# A minibinder for an archaeal Toprim domain-containing protein

The target is a Toprim domain-containing protein from Archaea, possibly a single domain of it.

Target sequence: MNDEKFLSLLDSLIEINENTPVIVEGIRDEKALRKIGLKGKIIIFNRGKSLYDFSEIISNLYNEVIILFDNDRRGRYLTRYVSRILESKGVRVNLEYRDFIFSMLEMKGIEEISTFYEESIERRINGKRRRMQ

Starting minibinder sequence: GEEADRREAEENFEGARGLFQLFLEFARRRAERKIAARRMSPGEREALYEREADKGQARFKDLYARSNPNPRVRRLIFARLDAERRQ

Structure prediction before any mutation:
Amino acid sequence: MNDEKFLSLLDSLIEINENTPVIVEGIRDEKALRKIGLKGKIIIFNRGKSLYDFSEIISNLYNEVIILFDNDRRGRYLTRYVSRILESKGVRVNLEYRDFIFSMLEMKGIEEISTFYEESIERRINGKRRRMQ
Amino acid sequence: GEEADRREAEENFEGARGLFQLFLEFARRRAERKIAARRMSPGEREALYEREADKGQARFKDLYARSNPNPRVRRLIFARLDAERRQ
């Protein structure tokens, strides 16, 4: 695992989230992203609305979004359809972070991201620890 | 005790410094991208580098605190890192 590349990607995500909403499937995904330091807007997919209605609301509020749905059958479906609707309404859809995360890590869901991040941090901290003589 | 905390801070310092320097490098790269995106005076560039470094330091401290719950050890490490960055 290339911890520096992963940490660099997440630093970039934290920065872009200051001004760009991140869309996730559920509350556990949001909690994981908050644990790694995202402080900007995180939008949870609302199951009480159709994909079109959800996407329309987003398009009225934002010109660009970052999509971080899970990498399972449902998450890929949501990614495809929400992206298509948002793009048809002139919203820039950023899938770069999703693509990098799921290409670099054996991760099924975004809720796991905080564990991977904490492990990368721990390896970096503890790998340089020195014993007193 | 206080002596144990000092020993722990000494043992952990190089790992903390390595991670801190990585976050400062991330900050430098952010500043370079912003400089490339628009023209800036030398004074504006210096201020930008400082602002991005401050942001990187804050992110590092927040993350490090989650991995190291002992506040006395953290304070010793952070004080030393702050001093190194200033000079």
């Amino acid at each position: 695992m290339n911890d520096e590349k992963f940490l660099s990607l997440l630093d970039s995500l934290i920065e872009i989230n200051e001004n760009t909403p991140v869309i996730v499937e559920g509350i556990r995904d949001e909690k994981a992203l908050r644990k790694i330091g995202l402080k900007g807007k995180i939008i949870i997919f609302n199951r009480g609305k159709s994909l079109y209605d959800f996407s329309e609301i987003i398009s009225n509020l934002y010109n660009e979004v970052i999509i971080l749905f899970d990498n399972d059958r449902r998450g890929r479906y949501l990614t495809r359809y929400v992206s298509r609707i948002l793009e048809s309404k002139g919203v820039r859809v950023n899938l770069e972070y999703r693509d990098f995360i799921f290409s670099m890590l054996e991760m099924k869901g975004i809720e796991e991201i905080s564990t991977f991040y904490e492990e990368s941090i721990e390896r970096r901290i503890n790998g340089k620890r020195r014993r007193m003589q | 005790g206080e002596e144990a905390d000092r020993r722990e801070a000494e043992e952990n310092f190089e790992g903390a410094r390595g991670l801190f320097q990585l976050f400062l490098e991330f900050a430098r790269r952010r500043a370079e991208r912003k400089i490339a995106a628009r023209r800036m005076s030398p004074g504006e560039r210096e201020a930008l580098y400082e602002r991005e470094a401050d942001k990187g330091q804050a992110r590092f401290k927040d993350l490090y605190a989650r991995s190291n719950p002992n506040p006395r050890v953290r304070r010793l490490i952070f004080a030393r890192l702050d001093a190194e960055r200033r000079q």

All structures and binding effects described here are computed predictions, and none has been measured.

## The early turns of helix 1 and the middle of helix 2

The binder swap E11N leaves the modelled interface about as good as before. In helix 1, E11 forms a salt bridge with target R129, shares a backbone hydrogen bond with target R130 and rests against target M132. Asparagine only grazes these loop residues, so the contacts seem to be worth little. The starting design remains the parent sequence.

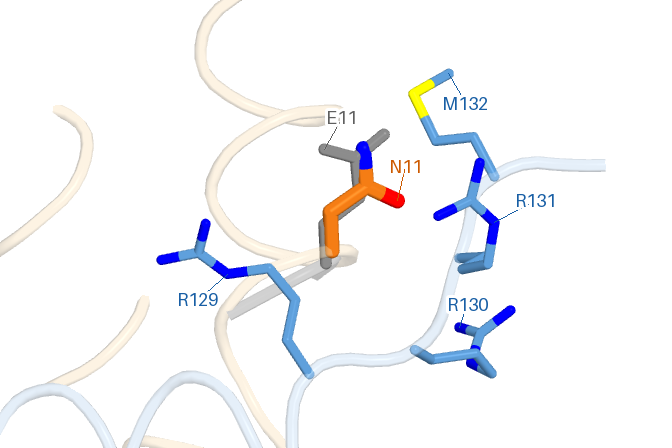
E11N beside target R129, R130, R131 and M132, with the old side chain in gray, the new one in orange and target residues in blue. Only one of the repeated predictions is pictured each time, with dashes for its possible hydrogen bonds; the discussion ignores those that don't recur across predictions.

R29V + R59D + L63M ranks far worse, and the variant cannot be placed reliably on the target. In the parent, R29 of helix 1 hardly reaches target S8, while L63 of helix 2 leans on target Y117. Binder R59 pairs with the target's acidic D11, E15 and E18 and lies against its I14. Putting an aspartate among those acids is the likeliest cause, though the swaps are not separated.

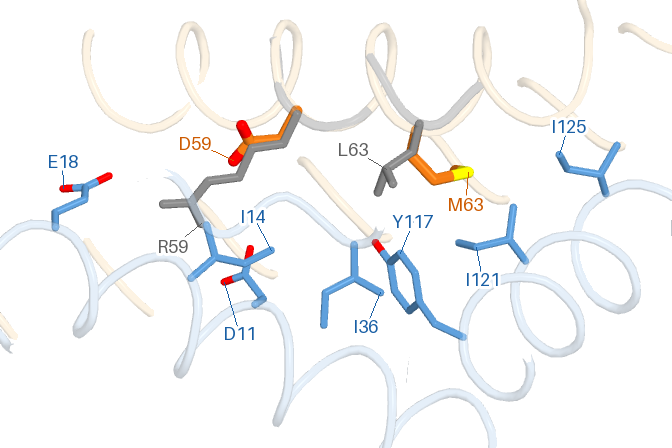
R59D and L63M laid onto the parent's pose, near target D11, I14, E18, Y117 and I121.

With G18D, the modelled interface improves. Glycine at this helix 1 position offers target R124 almost nothing, whereas aspartate forms a salt bridge with it and sits against target K128. Binder L19 gives up its contact with R124, but a short acid beside these basic residues appears to outweigh that. The variant becomes the parent sequence.

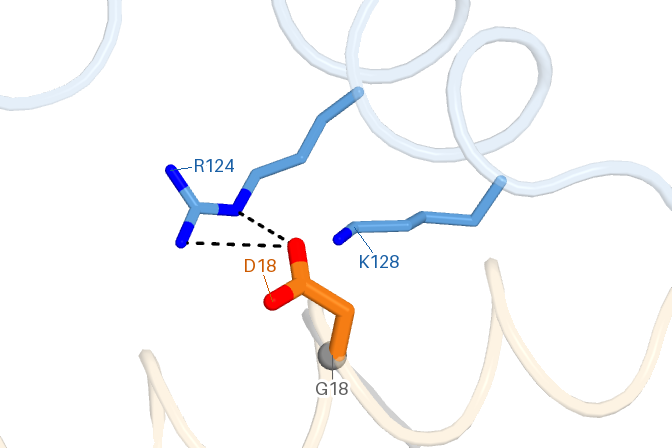
G18D with target R124 and K128.

## Along the face of helix 1

F26T is predicted to diminish binding sharply, and no dependable binding pose emerges. The binder's phenylalanine covers target L7, S8 and D11 with a broad, flat ring. Threonine is small, polar and branched close to the backbone, and probably cannot fill that space.

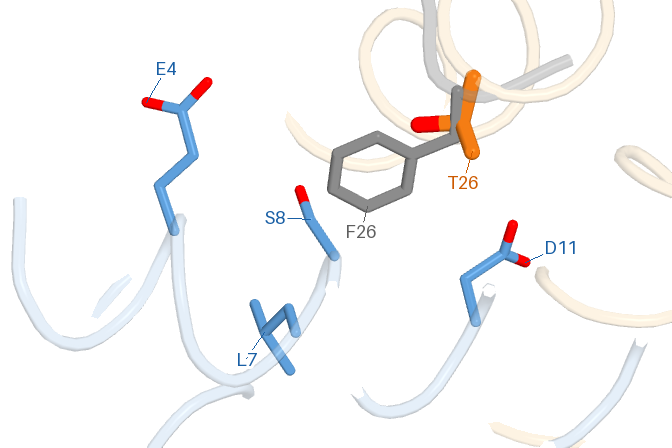
F26T with target E4, L7, S8 and D11.

E14Y + R30V + K55A scores far below the parent, again with the binder's placement uncertain. Binder E14 only brushes target K128, but R30 forms salt bridges with target D11 and E15, and K55 of helix 2 with target E15 and E18. Stripping positive charge from opposite this acidic patch plausibly does the damage, although the tyrosine may contribute.

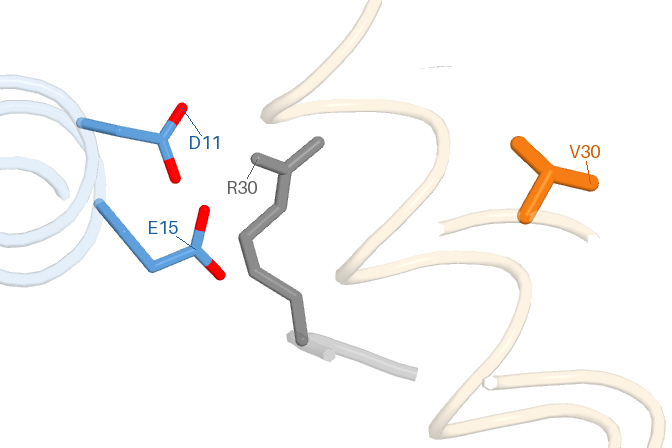
R30V laid onto the parent's pose, facing target D11 and E15.

Under G15S + D18N + R29M, the modelled interface deteriorates greatly. Serine leans on target K128, which the glycine scarcely reached, and methionine loses R29's faint contact with target E4 and S8. Asparagine stays against K128 but has no charge for the salt bridge with target R124, and binder L22 also parts from R124. Loosening around that arginine is a reasonable explanation, though no single swap can be blamed.

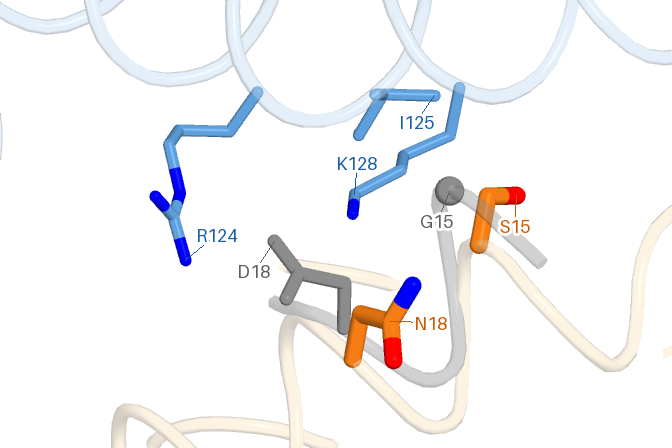
G15S and D18N with target R124, I125 and K128.

R29S is predicted to be harmless, ranking about level with the parent. The arginine only skims target E4 and S8, and serine makes no lasting contact, so there seems little to lose. Binder E11 gains a hydrogen bond to the backbone of target M132, while binder E25 comes close to the like-charged target E4. The parent keeps R29.

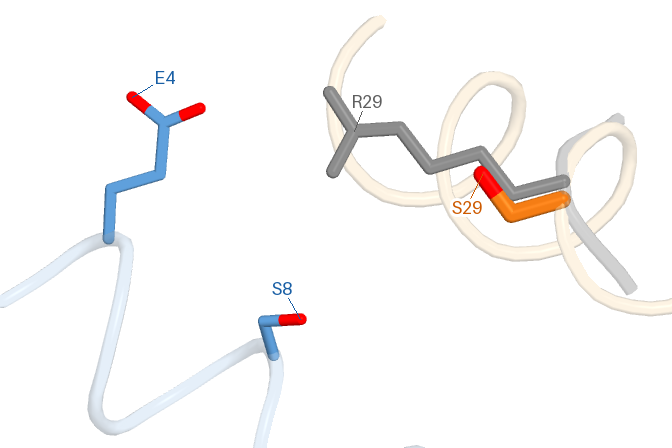
R29S near target E4 and S8.

The variant E11R + N12L + F26L ranks much worse. The new arginine brings positive charge close to target R129, and leucine at 12 cannot keep asparagine's hydrogen bond to that residue. Leucine at 26 still meets target S8 and D11 but no longer L7, and binder F23 leaves target I121, though binder L19 regains target R124. Both repulsion and thinner hydrophobic contact could be responsible.

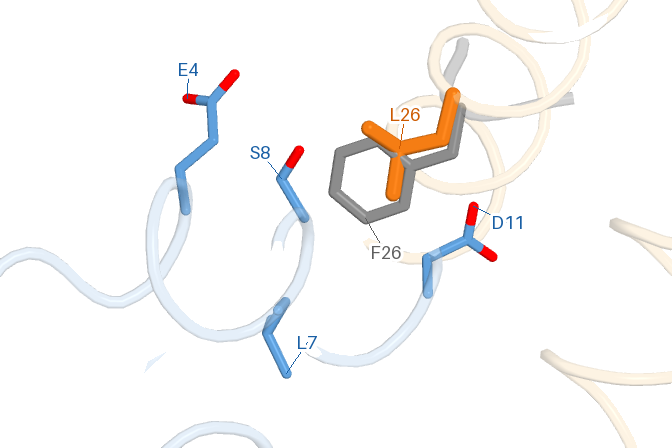
F26L with target E4, L7, S8 and D11.

E11Y + R29K + R30K is predicted to be harmful. Tyrosine lies against target R129, which E11 hardly contacts in this parent, and K29 makes no persistent contact. K30 preserves the arginine's salt bridges with target D11 and E15, while binder K55 loses its bridge to target E18. These modest changes do not clearly explain the decline, and the parent still carries only G18D.

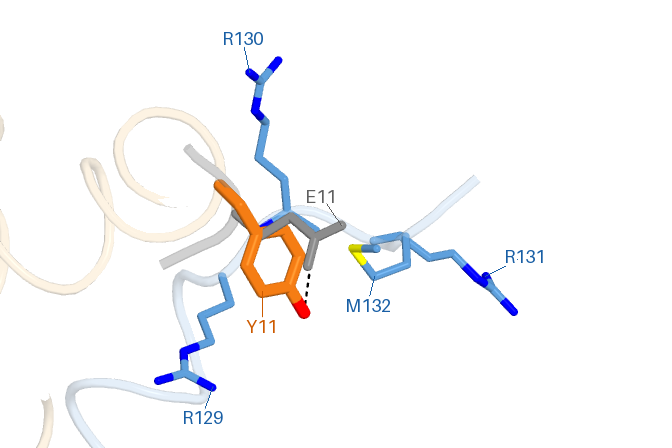
E11Y beside target R129, R130, R131 and M132.

## The late turns of both helices

K34Q + D62E + S67A scores above the parent. Glutamine gives up K34's salt bridge with target E15, and binder R33 takes over that pairing. In helix 2, position 62 stays clear of the target with either acid, and A67 lightly meets target E122 and I125, which serine did not.

Elsewhere, binder E52 no longer sits near the like-charged target E15, L19 returns to target R124, and R59 gains a hydrogen bond to the backbone of target I36. Binder K55 loses its bridges to target E15 and E18. The gain may come from rearranged charges or from alanine's preference for helices, but it cannot be assigned to one swap. All three pass into the parent sequence.

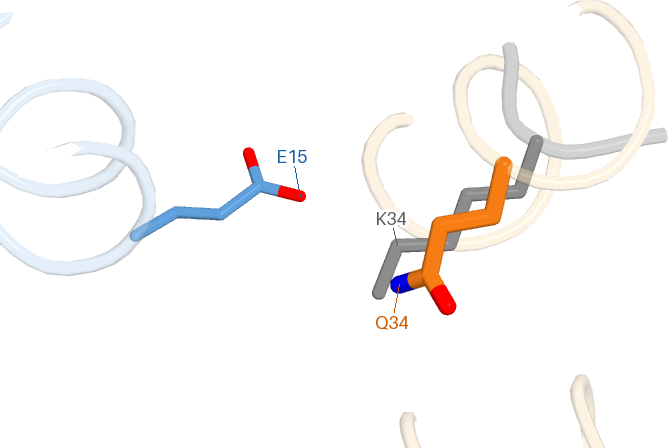
K34Q with target E15.

## The helix 1 contacts with target L7 and I125

F26A ranks far worse than this new parent and yields no trustworthy pose. A methyl group replaces the ring that spans target L7, S8 and D11. Alanine suits a helix well, so this result and F26T together point to lost contact surface as the main problem.

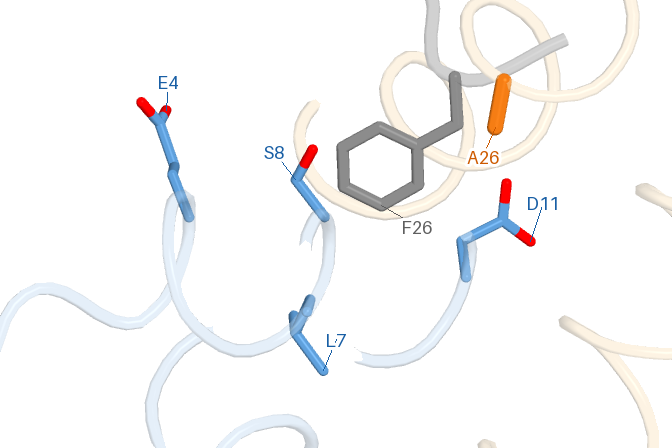
F26A with target E4, L7, S8 and D11.

G15I is predicted to diminish binding greatly. Glycine lies just at the edge of contact with target I125 and K128, while isoleucine presses against both and also against R129 and M132. Binder K55, R59 and R66 gain contacts with target E18, I14 and E118, respectively. However, binder D18 loses its salt bridge with target R124, and R59 loses hydrogen bonds to target I36 and Y117. The added bulk probably shifts the helix, a reminder that more contact need not mean a better fit.

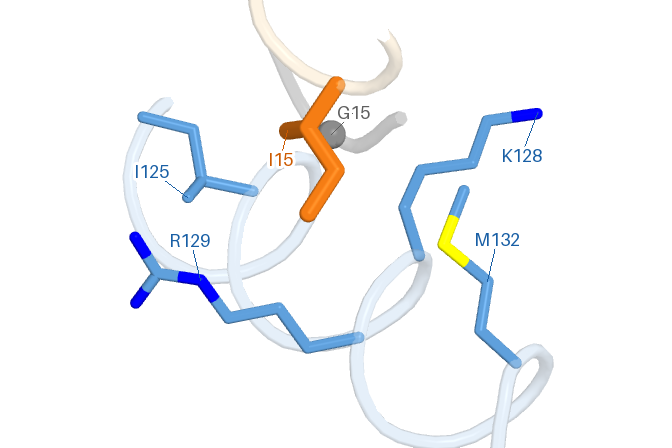
G15I with target I125, K128, R129 and M132.

For E11D + G15Q + R29H, the modelled interface deteriorates severely, leaving no reliable pose to inspect. In the parent, E11 only grazes target R129 and R130, and R29 hydrogen-bonds to target S8. Positions 11 and 29 have each tolerated a lone swap, so suspicion falls on glutamine crowding the space by target I125 and K128, though this is not isolated.

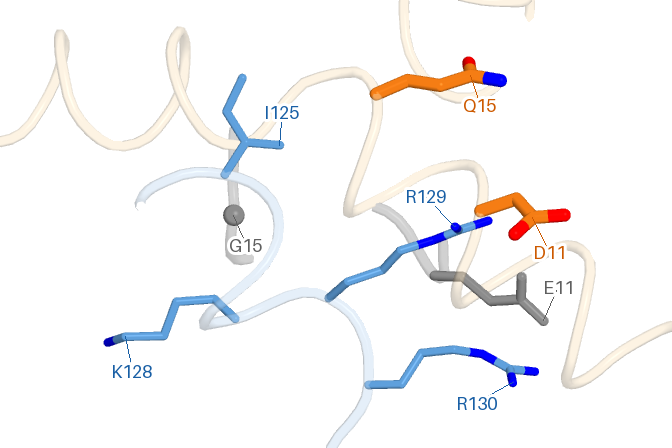
E11D and G15Q laid onto the parent's pose, near target I125, K128, R129 and R130.

## Around target R124 and the neighbouring surface

D18E scores far below the parent. Aspartate lies against target R124 and K128 and forms its salt bridge with R124. Glutamate, longer by one methylene, leaves R124 and pairs with K128 instead. Binder R59 also trades its hydrogen bonds to target I36 and Y117 for contact with I14, and K55 regains target E18. Since the charge is unchanged, reach and choice of partner appear to matter at position 18.

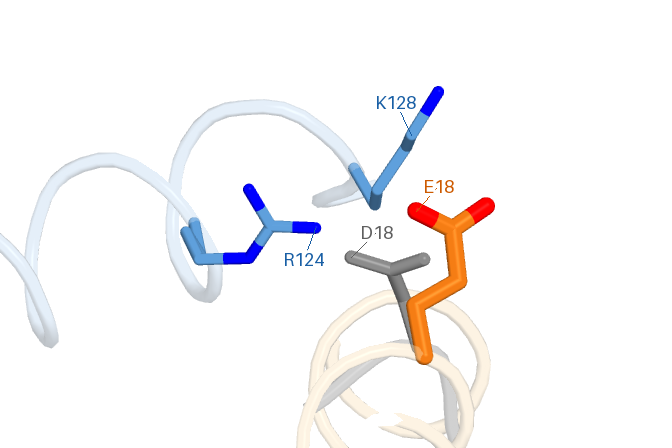
D18E with target R124 and K128.

L22Q is predicted to be very harmful. The binder's leucine nestles against target E4 and R124, whose side chains have nonpolar stretches beneath their charged tips. Glutamine replaces this with a hydrogen bond to R124, and the salt bridge from binder D18 to R124 disappears. Leucine may help hold the arginine where the aspartate can reach it.

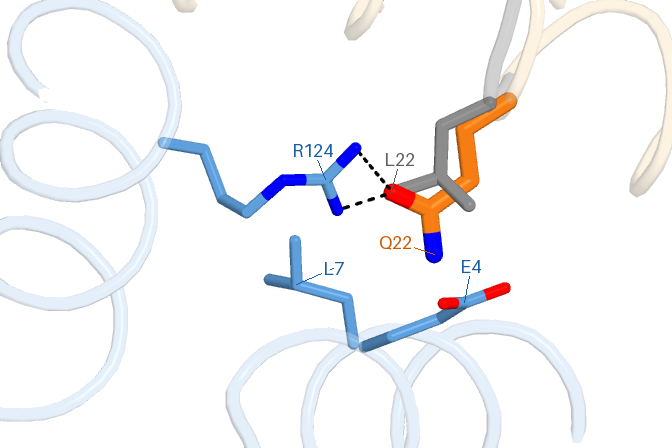
L22Q with target E4, L7 and R124.

N12F + F26H + A67N ranks much worse. Phenylalanine at 12 rests on target R129 in place of the hydrogen bond, and N67 moves into fuller contact with target I125. Histidine still covers target L7, S8 and D11, and binder E11 and L22 gain contact with target R129 and L7, respectively. The contacts alone do not account for so large a drop. Polar side chains beside L7 and I125 may be part of it.

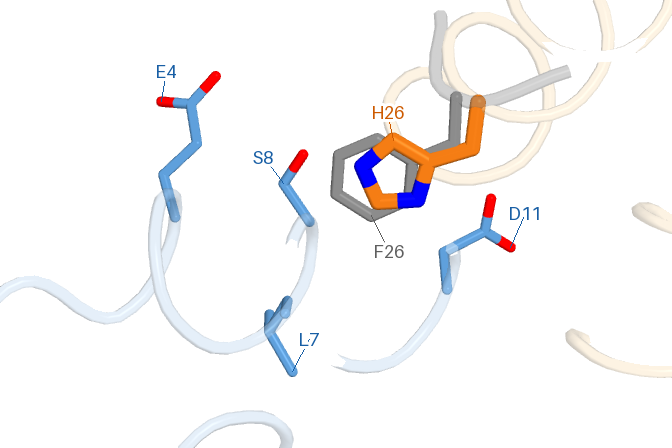
F26H with target E4, L7, S8 and D11.

With E11R + D18G + F26L, the variant falls far below the parent. Arginine at 11 has only slight contact with target R129, much like the glutamate. Glycine removes the salt bridge to target R124 and the contact with K128, and leucine again misses target L7. Binder L22 shifts from R124 toward L7. Undoing the helpful G18D probably explains some of the loss, and the missing ring may add to it.

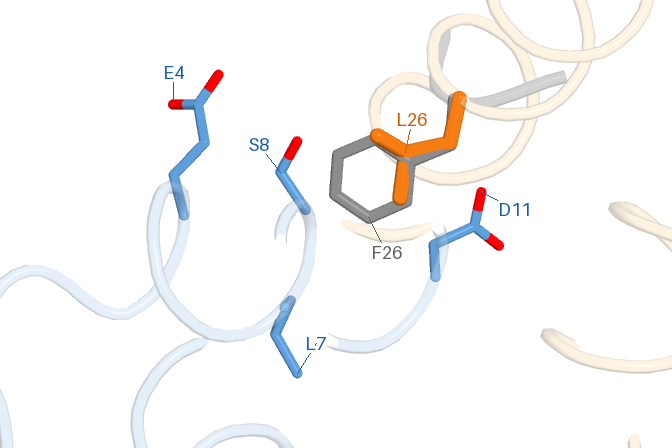
F26L with target E4, L7, S8 and D11.

L63V is predicted to boost binding. Leucine at this helix 2 position touches target Y117, whereas the shorter, branched valine fits against both Y117 and I121. Binder K55 recovers its salt bridge with target E18, and R59 settles against target I14. A more compact side chain seems to let the helix seat better, and the variant becomes the parent sequence.

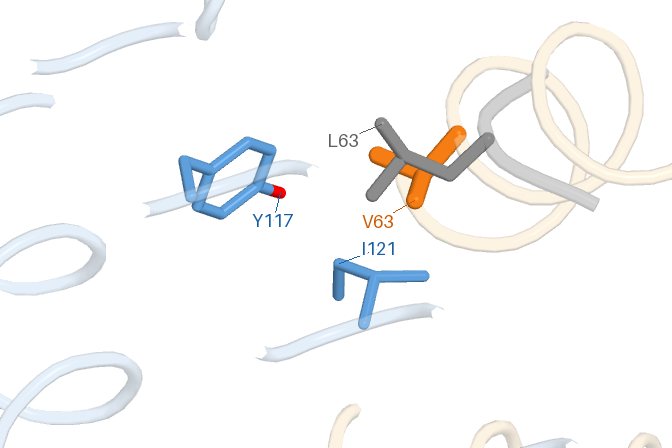
L63V with target Y117 and I121.

G15E ranks far worse. Glutamate pushes against target I125, which glycine hardly meets, and forms no salt bridge with nearby target K128. Binder D18 loses its bridge to target R124, and E11 loses both the bridge to target R129 and the backbone hydrogen bond to R130 that it has in this parent. As with isoleucine, the likely trouble is a lack of room.

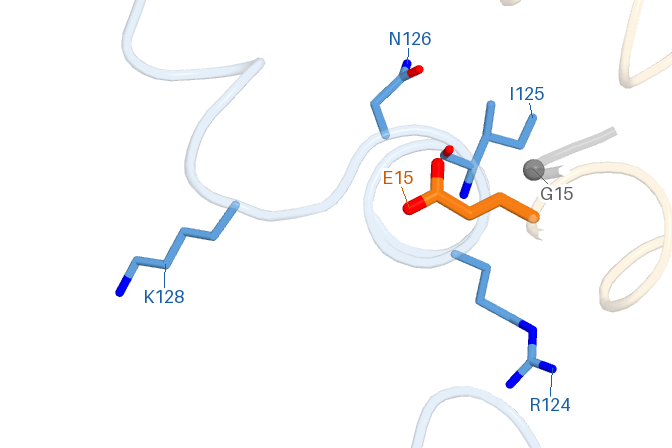
G15E with target R124, I125, N126 and K128.

## The whole interface

The best design carries G18D + K34Q + D62E + L63V + S67A. It ranks far better than the starting design, and its interface is predicted with confidence.

Final sequence: GEEADRREAEENFEGARDLFQLFLEFARRRAERQIAARRMSPGEREALYEREADKGQARFKEVYARANPNPRVRRLIFARLDAERRQ

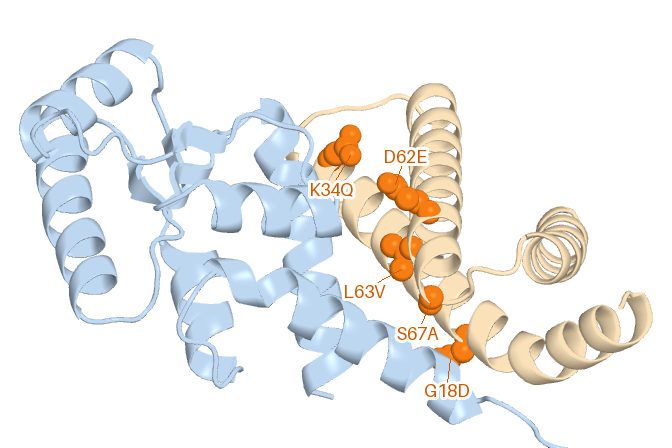
The final complex, with the target in pale blue, the binder in pale orange and the side chains that differ from the start as orange spheres.

On helix 1, the predictions favor a large hydrophobic ring at binder position 26, covering target L7, S8 and D11. They favor leucine at 22 and aspartate at 18, both engaging target R124, and glycine at 15, where the helix passes close to target I125 and K128. Binder L19, F23 and Y64 add hydrophobic contact with target I121 and I125, although those positions are never varied. At 63, valine is preferred to leucine against target Y117 and I121.

The target's acidic D11, E15 and E18 appear to want basic partners, supplied by binder R30, R33, K55 and R59. The evidence here is less direct, since none of these is swapped alone, and glutamine serves at 34 once R33 pairs with E15. At the edges, binder N12 hydrogen-bonds to target R129 and R66 to the backbone of target K35. Positions 11 and 29 form salt bridges in the final model, yet each accepts a neutral polar residue in an earlier parent.

The predictions argue against shrinking F26, adding a side chain at 15, lengthening the acid at 18 or making position 22 polar. More tentatively, they discourage removing or reversing positive charge opposite the target's acidic patch. Every variant whose model loses the salt bridge between binder D18 and target R124 ranks far worse, even when it gains other contacts, so the predictions favor swaps that leave this pairing in place.